# A two-helix minibinder against an EthD domain-containing protein

## The starting interface

The starting design was a 66-residue minibinder that laid two helices against a largely helical surface of its target, an EthD domain-containing protein from Herpotrichiellaceae.

Target sequence: MSLQKVDRISILCKRKPGISEDEFHNYWANHHGPLCQELLCKYGIIKYNQFHITPEYKDKLAAFGVQAPSYDGMAEFLVHRFEDMVTFFTAPEYLEKIRPDELKFVDQDTIIFLAGVDYVVVDNNKPVVHKGDSAFSDRRMKNIYPSKL

Starting design: MKTFEILPTYTKEELTEILAEFQKIGKKLKAIEDDDSEEAEKLRDQLIRRFFSVRKALKEAEKKLQ

Co-folded model of the target and the binder:
């Protein structure tokens, strides 16, 4: 197993007012996601993941007495450098095709950006050993992510 | 009442200027992507800062087109 340095940017959002949860999740997964694929690959996005906070799981947590989250989704981007994400969001193809599509199903006023490092301790049921340069430290820490996904 | 679903374009003068700023930011970031110098890091920070400022302007312009 080899490790690579990555940055993670995550974007929390709520669905646009006036659409159902089913409409949001189906549109995001089946229409918006595929719309983004080619451009994400072109701009070197290592991984794009959609975390769908669906009614089924909100209801499951509520049934266990756990407060359901108010958000509907989180888009997750793994990149080599934080600025790769900015380069993607400033691309003409993004601004022309993807941004207008986001306006159809995302409540833009609810967007929260999260940026940080992933420190993987267990991967695919196996411990990840961090020593030397990969050991967590404050300012010098880089994201350490297994190269096989 | 208009919705975001029918906002297909950035054809207005304000949106054209905003899109041009985004393209400028992206080109400059690409030009220094392999530069590890301290000066390149400072420029990246400046460009990222500008990106979020321009993004805020984009969101305001999009609201006006509703």

On helix 1, the binder's L19, F22, I25 and L29 lined a stretch of the target running from L95 past T90 to V86 and E83. On helix 2, I48, F51 and F52 covered the target's F82, V86, F89, T90 and F113. Salt bridges flanked this mostly nonpolar centre, joining binder R44 to target E83 at one end, and binder E62 and K63 to target R99 and D109 at the other.

All structures described here, and every gain, loss or lack of change in binding, were estimated by computation rather than measured. Each design was made from, and compared with, the best one up to that point, called the parent. Replacements always refer to binder residues.

## The two ends of the interface

The first design carried R44Q on helix 2. The arginine had packed against target E83 and formed a salt bridge with it, while lying near the like-charged target R81. The replacement was predicted to be neutral and was not kept. Glutamine still packed on E83, but an attraction and a repulsion had disappeared together, and they may have roughly cancelled.

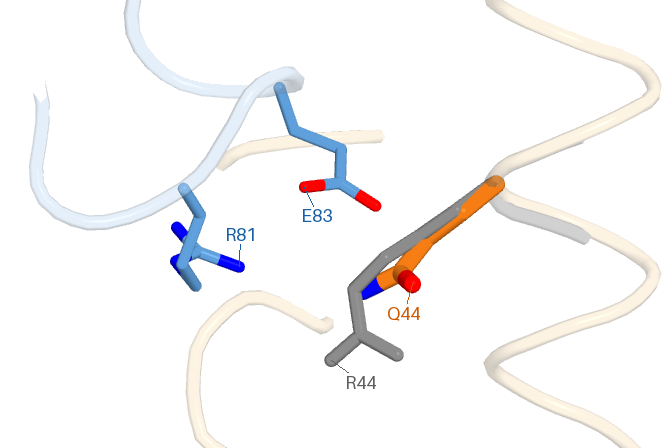
R44Q near target R81 and E83, with the old side chain in gray, the new one in orange and target residues in blue. These views use one predicted model apiece and draw its polar contacts as dashes; the text follows the consensus of the predictions, so the two can differ.

L29F enlarged a helix 1 side chain that rested on target E83 and V86. Predicted affinity fell, and the starting design remained the parent. The variant could not be placed on the target with confidence, although a rigid aromatic ring may simply have been too bulky for the space leucine occupied.

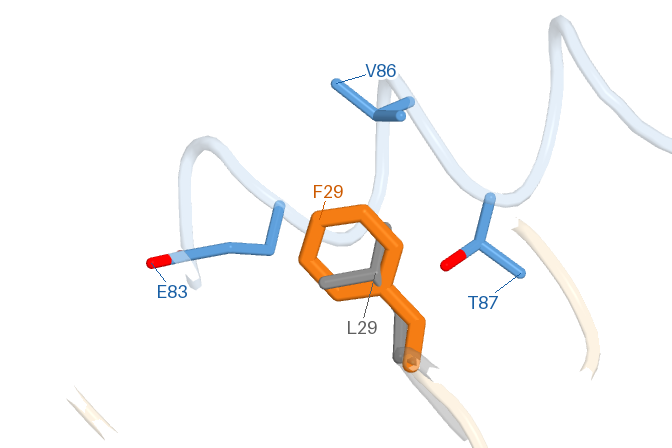
L29F with target E83, V86 and T87.

At the far end of helix 2, K63N replaced the lysine that paired with target D109. Predicted affinity was essentially unchanged, and the lysine stayed. The shorter, uncharged asparagine only grazed D109, which suggested that this peripheral salt bridge contributed little, as is common for ion pairs exposed to water.

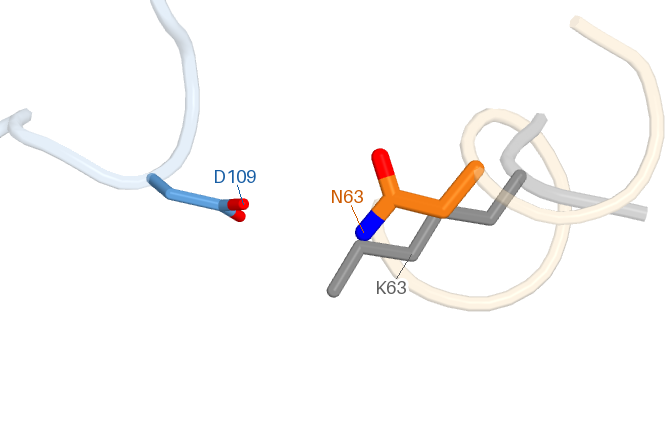
K63N beside target D109.

## Helix 1 and the surrounding positions

The next design combined Q23V and D45A. Q23, on helix 1, had only brushed target T90 and P92, and D45, on helix 2, had no consistent target contact. The pair was predicted to strengthen binding, and this design became the parent. V23 lightly touched T90, P92 and L95, while A45 stayed clear of the target. Elsewhere, binder K59 gained packing on target Q108 and binder Y10 lost it on target P100. Valine may have suited the nonpolar surroundings, and alanine favors helices more than aspartate does, but the two effects could not be separated.

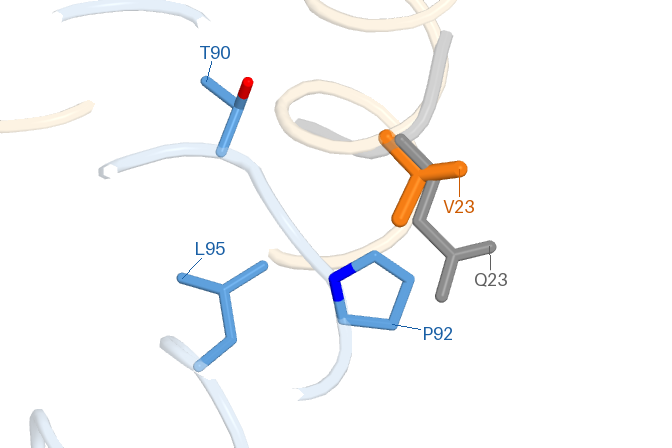
Q23V with target T90, P92 and L95.

E5M was then paired with R55K. E5 lay in the N-terminal loop without a steady partner, whereas R55, on helix 2, packed on target F113 near the positively charged target R99. Predicted affinity was lower, and both replacements were dropped. M5 just reached target P100, and K55 kept both the F113 contact and the nearby like charge, but binder L19 and K59 lost their packing on target L95 and Q108. Arginine's flat guanidinium group may have fitted against F113 better, though E5M could also have been responsible.

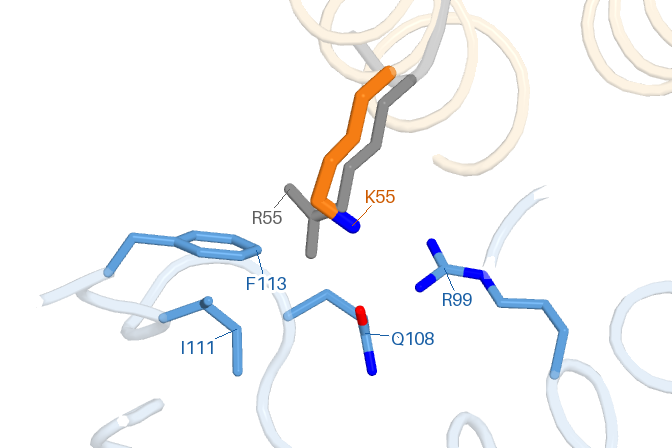
R55K among target R99, Q108, I111 and F113.

F22L altered the helix 1 residue that packed on target T90 and L95. Predicted affinity rose sharply, and the design took over as parent. Leucine kept both contacts, the binder shifted on the target, and binder V23 now packed against target P92. A smaller side chain that was still hydrophobic probably let helix 1 settle into a closer fit.

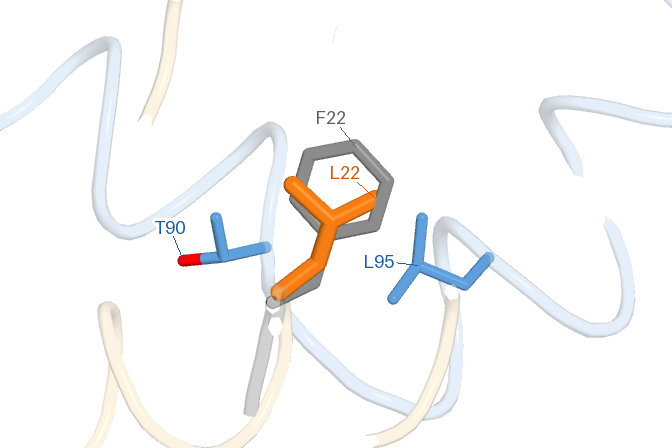
F22L against target T90 and L95.

## The contact faces of both helices

R55Y and K63F introduced aromatic rings on helix 2, in place of the arginine on target F113 and the lysine bridging to target D109. Together they were predicted to diminish binding, and the parent was retained. Y55 packed on F113 and R99 and hydrogen-bonded to the latter, while F63 found no lasting contact. Binder L29 gained packing on target E83, and K59 lost it on target Q108. The tyrosine's contacts looked favorable, so they did not explain the decline; an exposed phenylalanine or the loosening at K59 may have contributed.

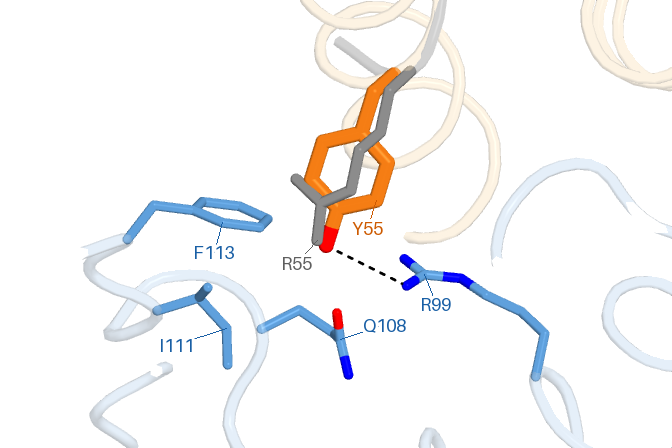
R55Y with target R99, Q108, I111 and F113.

Another design joined G26V to E62L. G26, on helix 1, had been in marginal contact with target T87 and T90, and E62 had formed a salt bridge with target R99 while packing on L103. Predicted affinity fell steeply, and the design was discarded. No reliable pose emerged. Valine may have crowded the gap between helix 1 and the target, and leucine could not pair with R99's charge; either might account for the loss.

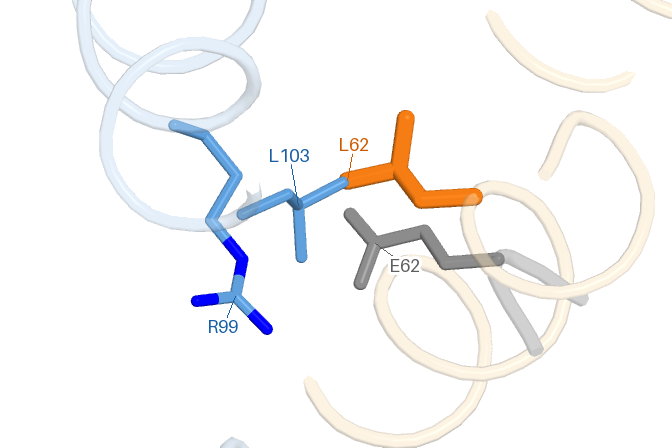
E62L near target R99 and L103.

L19F and F51L exchanged residue types between the helices. L19 had rested on target L95, and F51 had spanned target V86, F89 and T90. The exchange was predicted to be strongly deleterious and was not adopted. Again the binding pose was uncertain. The composition of the binder was the same, so the placement of bulk presumably mattered, with too much at position 19, too little at 51, or both.

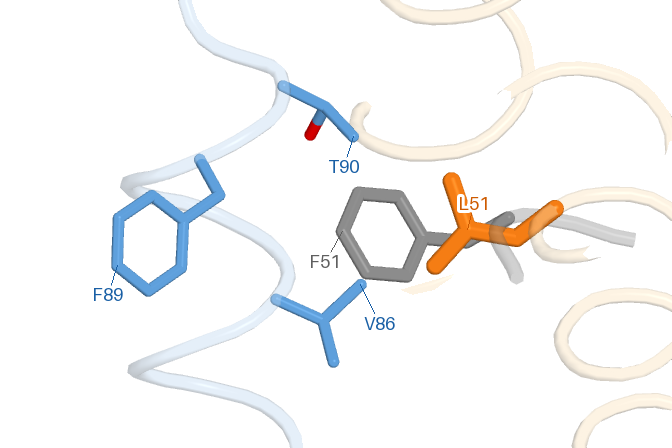
F51L with target V86, F89 and T90.

G26A was combined with R50N, changing the glycine that skimmed target T87 and T90 and a helix 2 arginine with no regular target contact. Predicted affinity was much lower, and neither replacement was carried forward. A26 packed on T90 and N50 remained out of contact, but binder V23 lost its hold on target P92. Even a methyl group may have propped helix 1 away from the surface, consistent with the G26V design. However, asparagine is a poor helix former, and R50N could have done harm of its own.

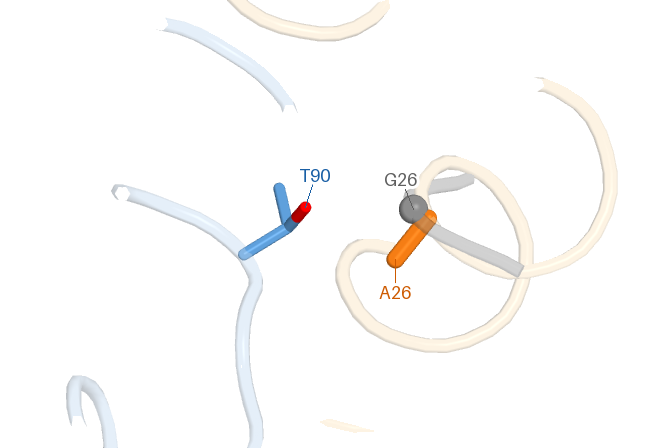
G26A beside target T90.

F51D and R55Y changed residues one turn apart on helix 2, which had covered target V86, F89 and T90 and target F113, respectively. The combination was predicted to weaken binding severely and was set aside. It gave no dependable pose. Burying a carboxylate against a largely nonpolar patch is costly, making F51D the likelier cause, although R55Y had also been part of an earlier design with lower predicted affinity.

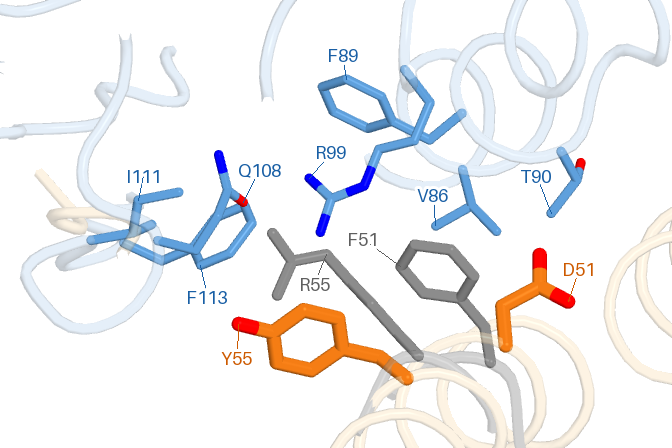
F51D and R55Y, with the variant laid onto the parent's pose, among target V86, F89, T90, R99, Q108, I111 and F113.

L29D was made together with E33L. In the parent, L29 packed on target V86 and T87, and E33, in the loop between the helices, made a backbone hydrogen bond with target R81. Predicted affinity dropped far below that of the parent, which stayed in place. D29 packed on E83 and V86 and hydrogen-bonded to T87, while L33 kept the backbone bond and packed on R81 and E83. These added contacts probably could not offset placing an acid against nonpolar V86 and acidic E83, or removing one near R81.

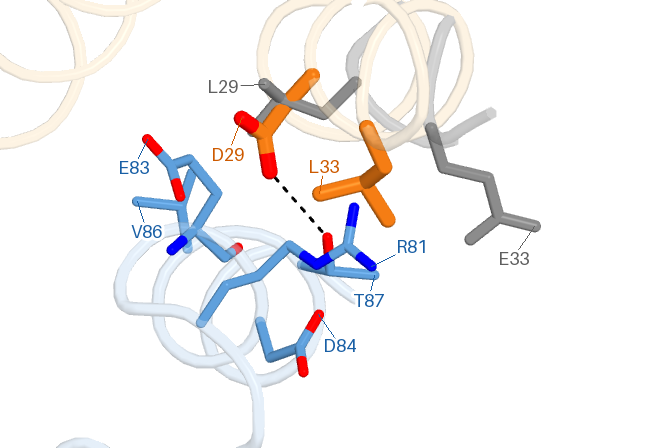
L29D and E33L with target R81, E83, D84, V86 and T87.

## The N-terminal loop and the patch around target V86

L7K put a positive charge in the N-terminal loop, where the leucine had no stable contact with the target. It was predicted to boost binding, and the design became the parent. K7 made no steady contact either, but binder L29 gained packing on target E83, and binder E33 formed a salt bridge with target R81. Lysine may have suited an exposed position better, though the contacts did not show how it acted at such a distance.

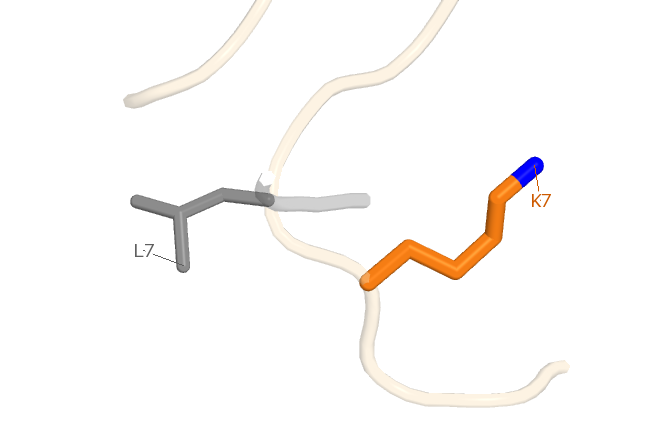
L7K, with the old binder laid onto the new pose and no target residue close enough to be drawn.

E14D and I48V each shortened a side chain. E14, on helix 1, had no persistent target contact, while I48 packed on target F82, E83 and V86. The predicted effect was neutral, so the parent was unchanged. D14 stayed off the target, and V48 held F82 and V86 but not E83. Binder R44 lost its salt bridge to E83, binder E41 came near that same acid, and binder K30 gained packing on target T87. Valine apparently preserved the hydrophobic contacts that mattered.

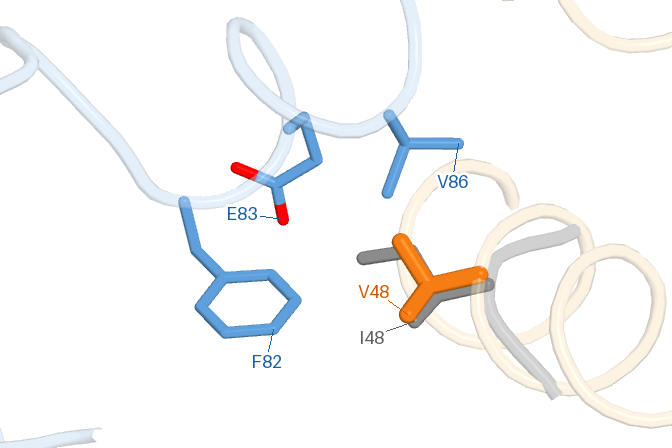
I48V against target F82, E83 and V86.

F51I, made alone, replaced the ring lying across target V86, F89 and T90. Predicted affinity fell, and phenylalanine was retained. Isoleucine touched V86 and T90 but no longer F89, and binder F52 lost target F113. The edge also rearranged: among other changes, binder L29 and R44 lost their packing and salt bridge, respectively, with target E83, while binder D34 paired with target R81. Position 51 seemed to need the reach of a ring, in keeping with the leucine and aspartate designs.

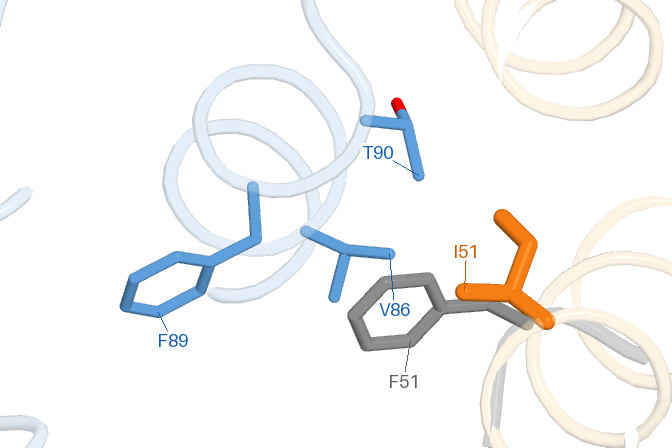
F51I with target V86, F89 and T90.

K27A was tested with I48V, pairing a helix 1 lysine that lacked a steady target contact with the isoleucine on target F82, E83 and V86. Predicted affinity hardly moved, and the design was not taken further. A27 remained out of contact, and V48 kept the isoleucine's partners. Binder E33 and R44 lost their salt bridges to target R81 and E83, and R44 lay near R81, again suggesting that the ion pairs at this edge mattered little.

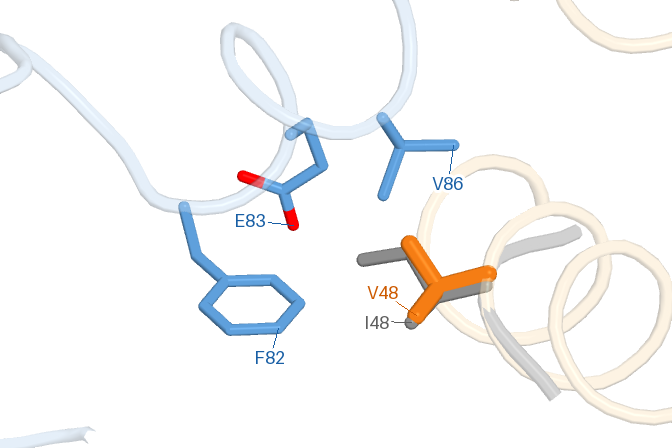
I48V, from the design with K27A, beside target F82, E83 and V86.

L22G was also combined with I48V, removing the side chain that packed on target T90 and L95 and shortening the one on F82, E83 and V86. Predicted affinity was far lower, and the parent stood. G22 scarcely touched T90 and lost L95, V48 held F82 and V86, and the E33 and R44 salt bridges were again absent. Since I48V had been tolerated in both earlier pairings, L22G was the probable cause, as glycine would both leave a gap and destabilize the helix.

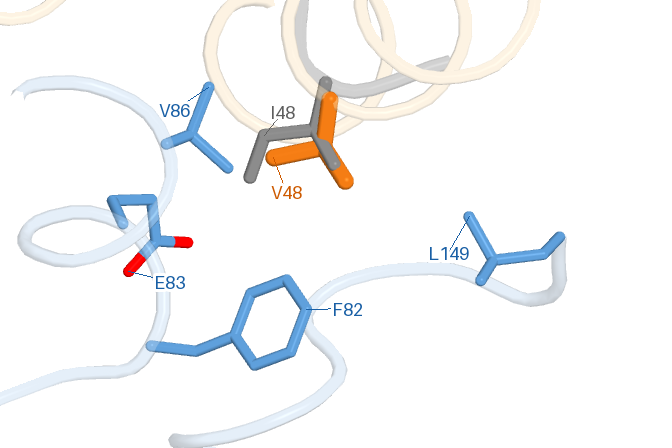
I48V, from the design with L22G, with target F82, E83, V86 and L149.

## The interface as a whole

The best design was the one produced by L7K, carrying also F22L, Q23V and D45A. Its modelled interface was confident, and its predicted affinity was far higher than that of the starting design.

Final design: MKTFEIKPTYTKEELTEILAELVKIGKKLKAIEDDDSEEAEKLRAQLIRRFFSVRKALKEAEKKLQ

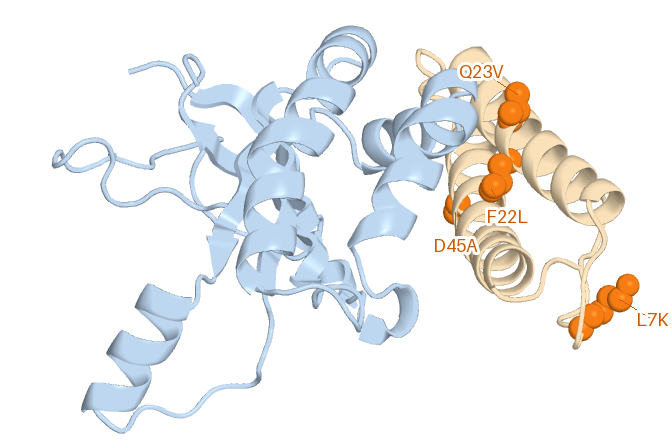
The final complex, with the target in pale blue, the binder in pale orange and side chains that differ from the start as orange spheres.

The predictions favored a closely fitted hydrophobic centre. At binder position 22, facing target T90 and L95, leucine was preferred to both the larger phenylalanine and, apparently, glycine. Position 51 favored phenylalanine, reaching across target V86 to F89, and position 29 favored leucine beside V86. Position 48 accepted isoleucine or valine against target F82 and V86. L19 on target L95, V23 on P92 and F52 on F82 and F113 completed the nonpolar surface, though none was tested in isolation.

At the rim, the salt bridges from binder R44 and K63 were predicted to be dispensable. Keeping G26, R55 and E62 was favored, but only on evidence from paired replacements. The predictions argued against added bulk at position 29 and possibly at 19 and 26, smaller side chains at 51, an empty position 22, and acidic residues facing the patch around target V86.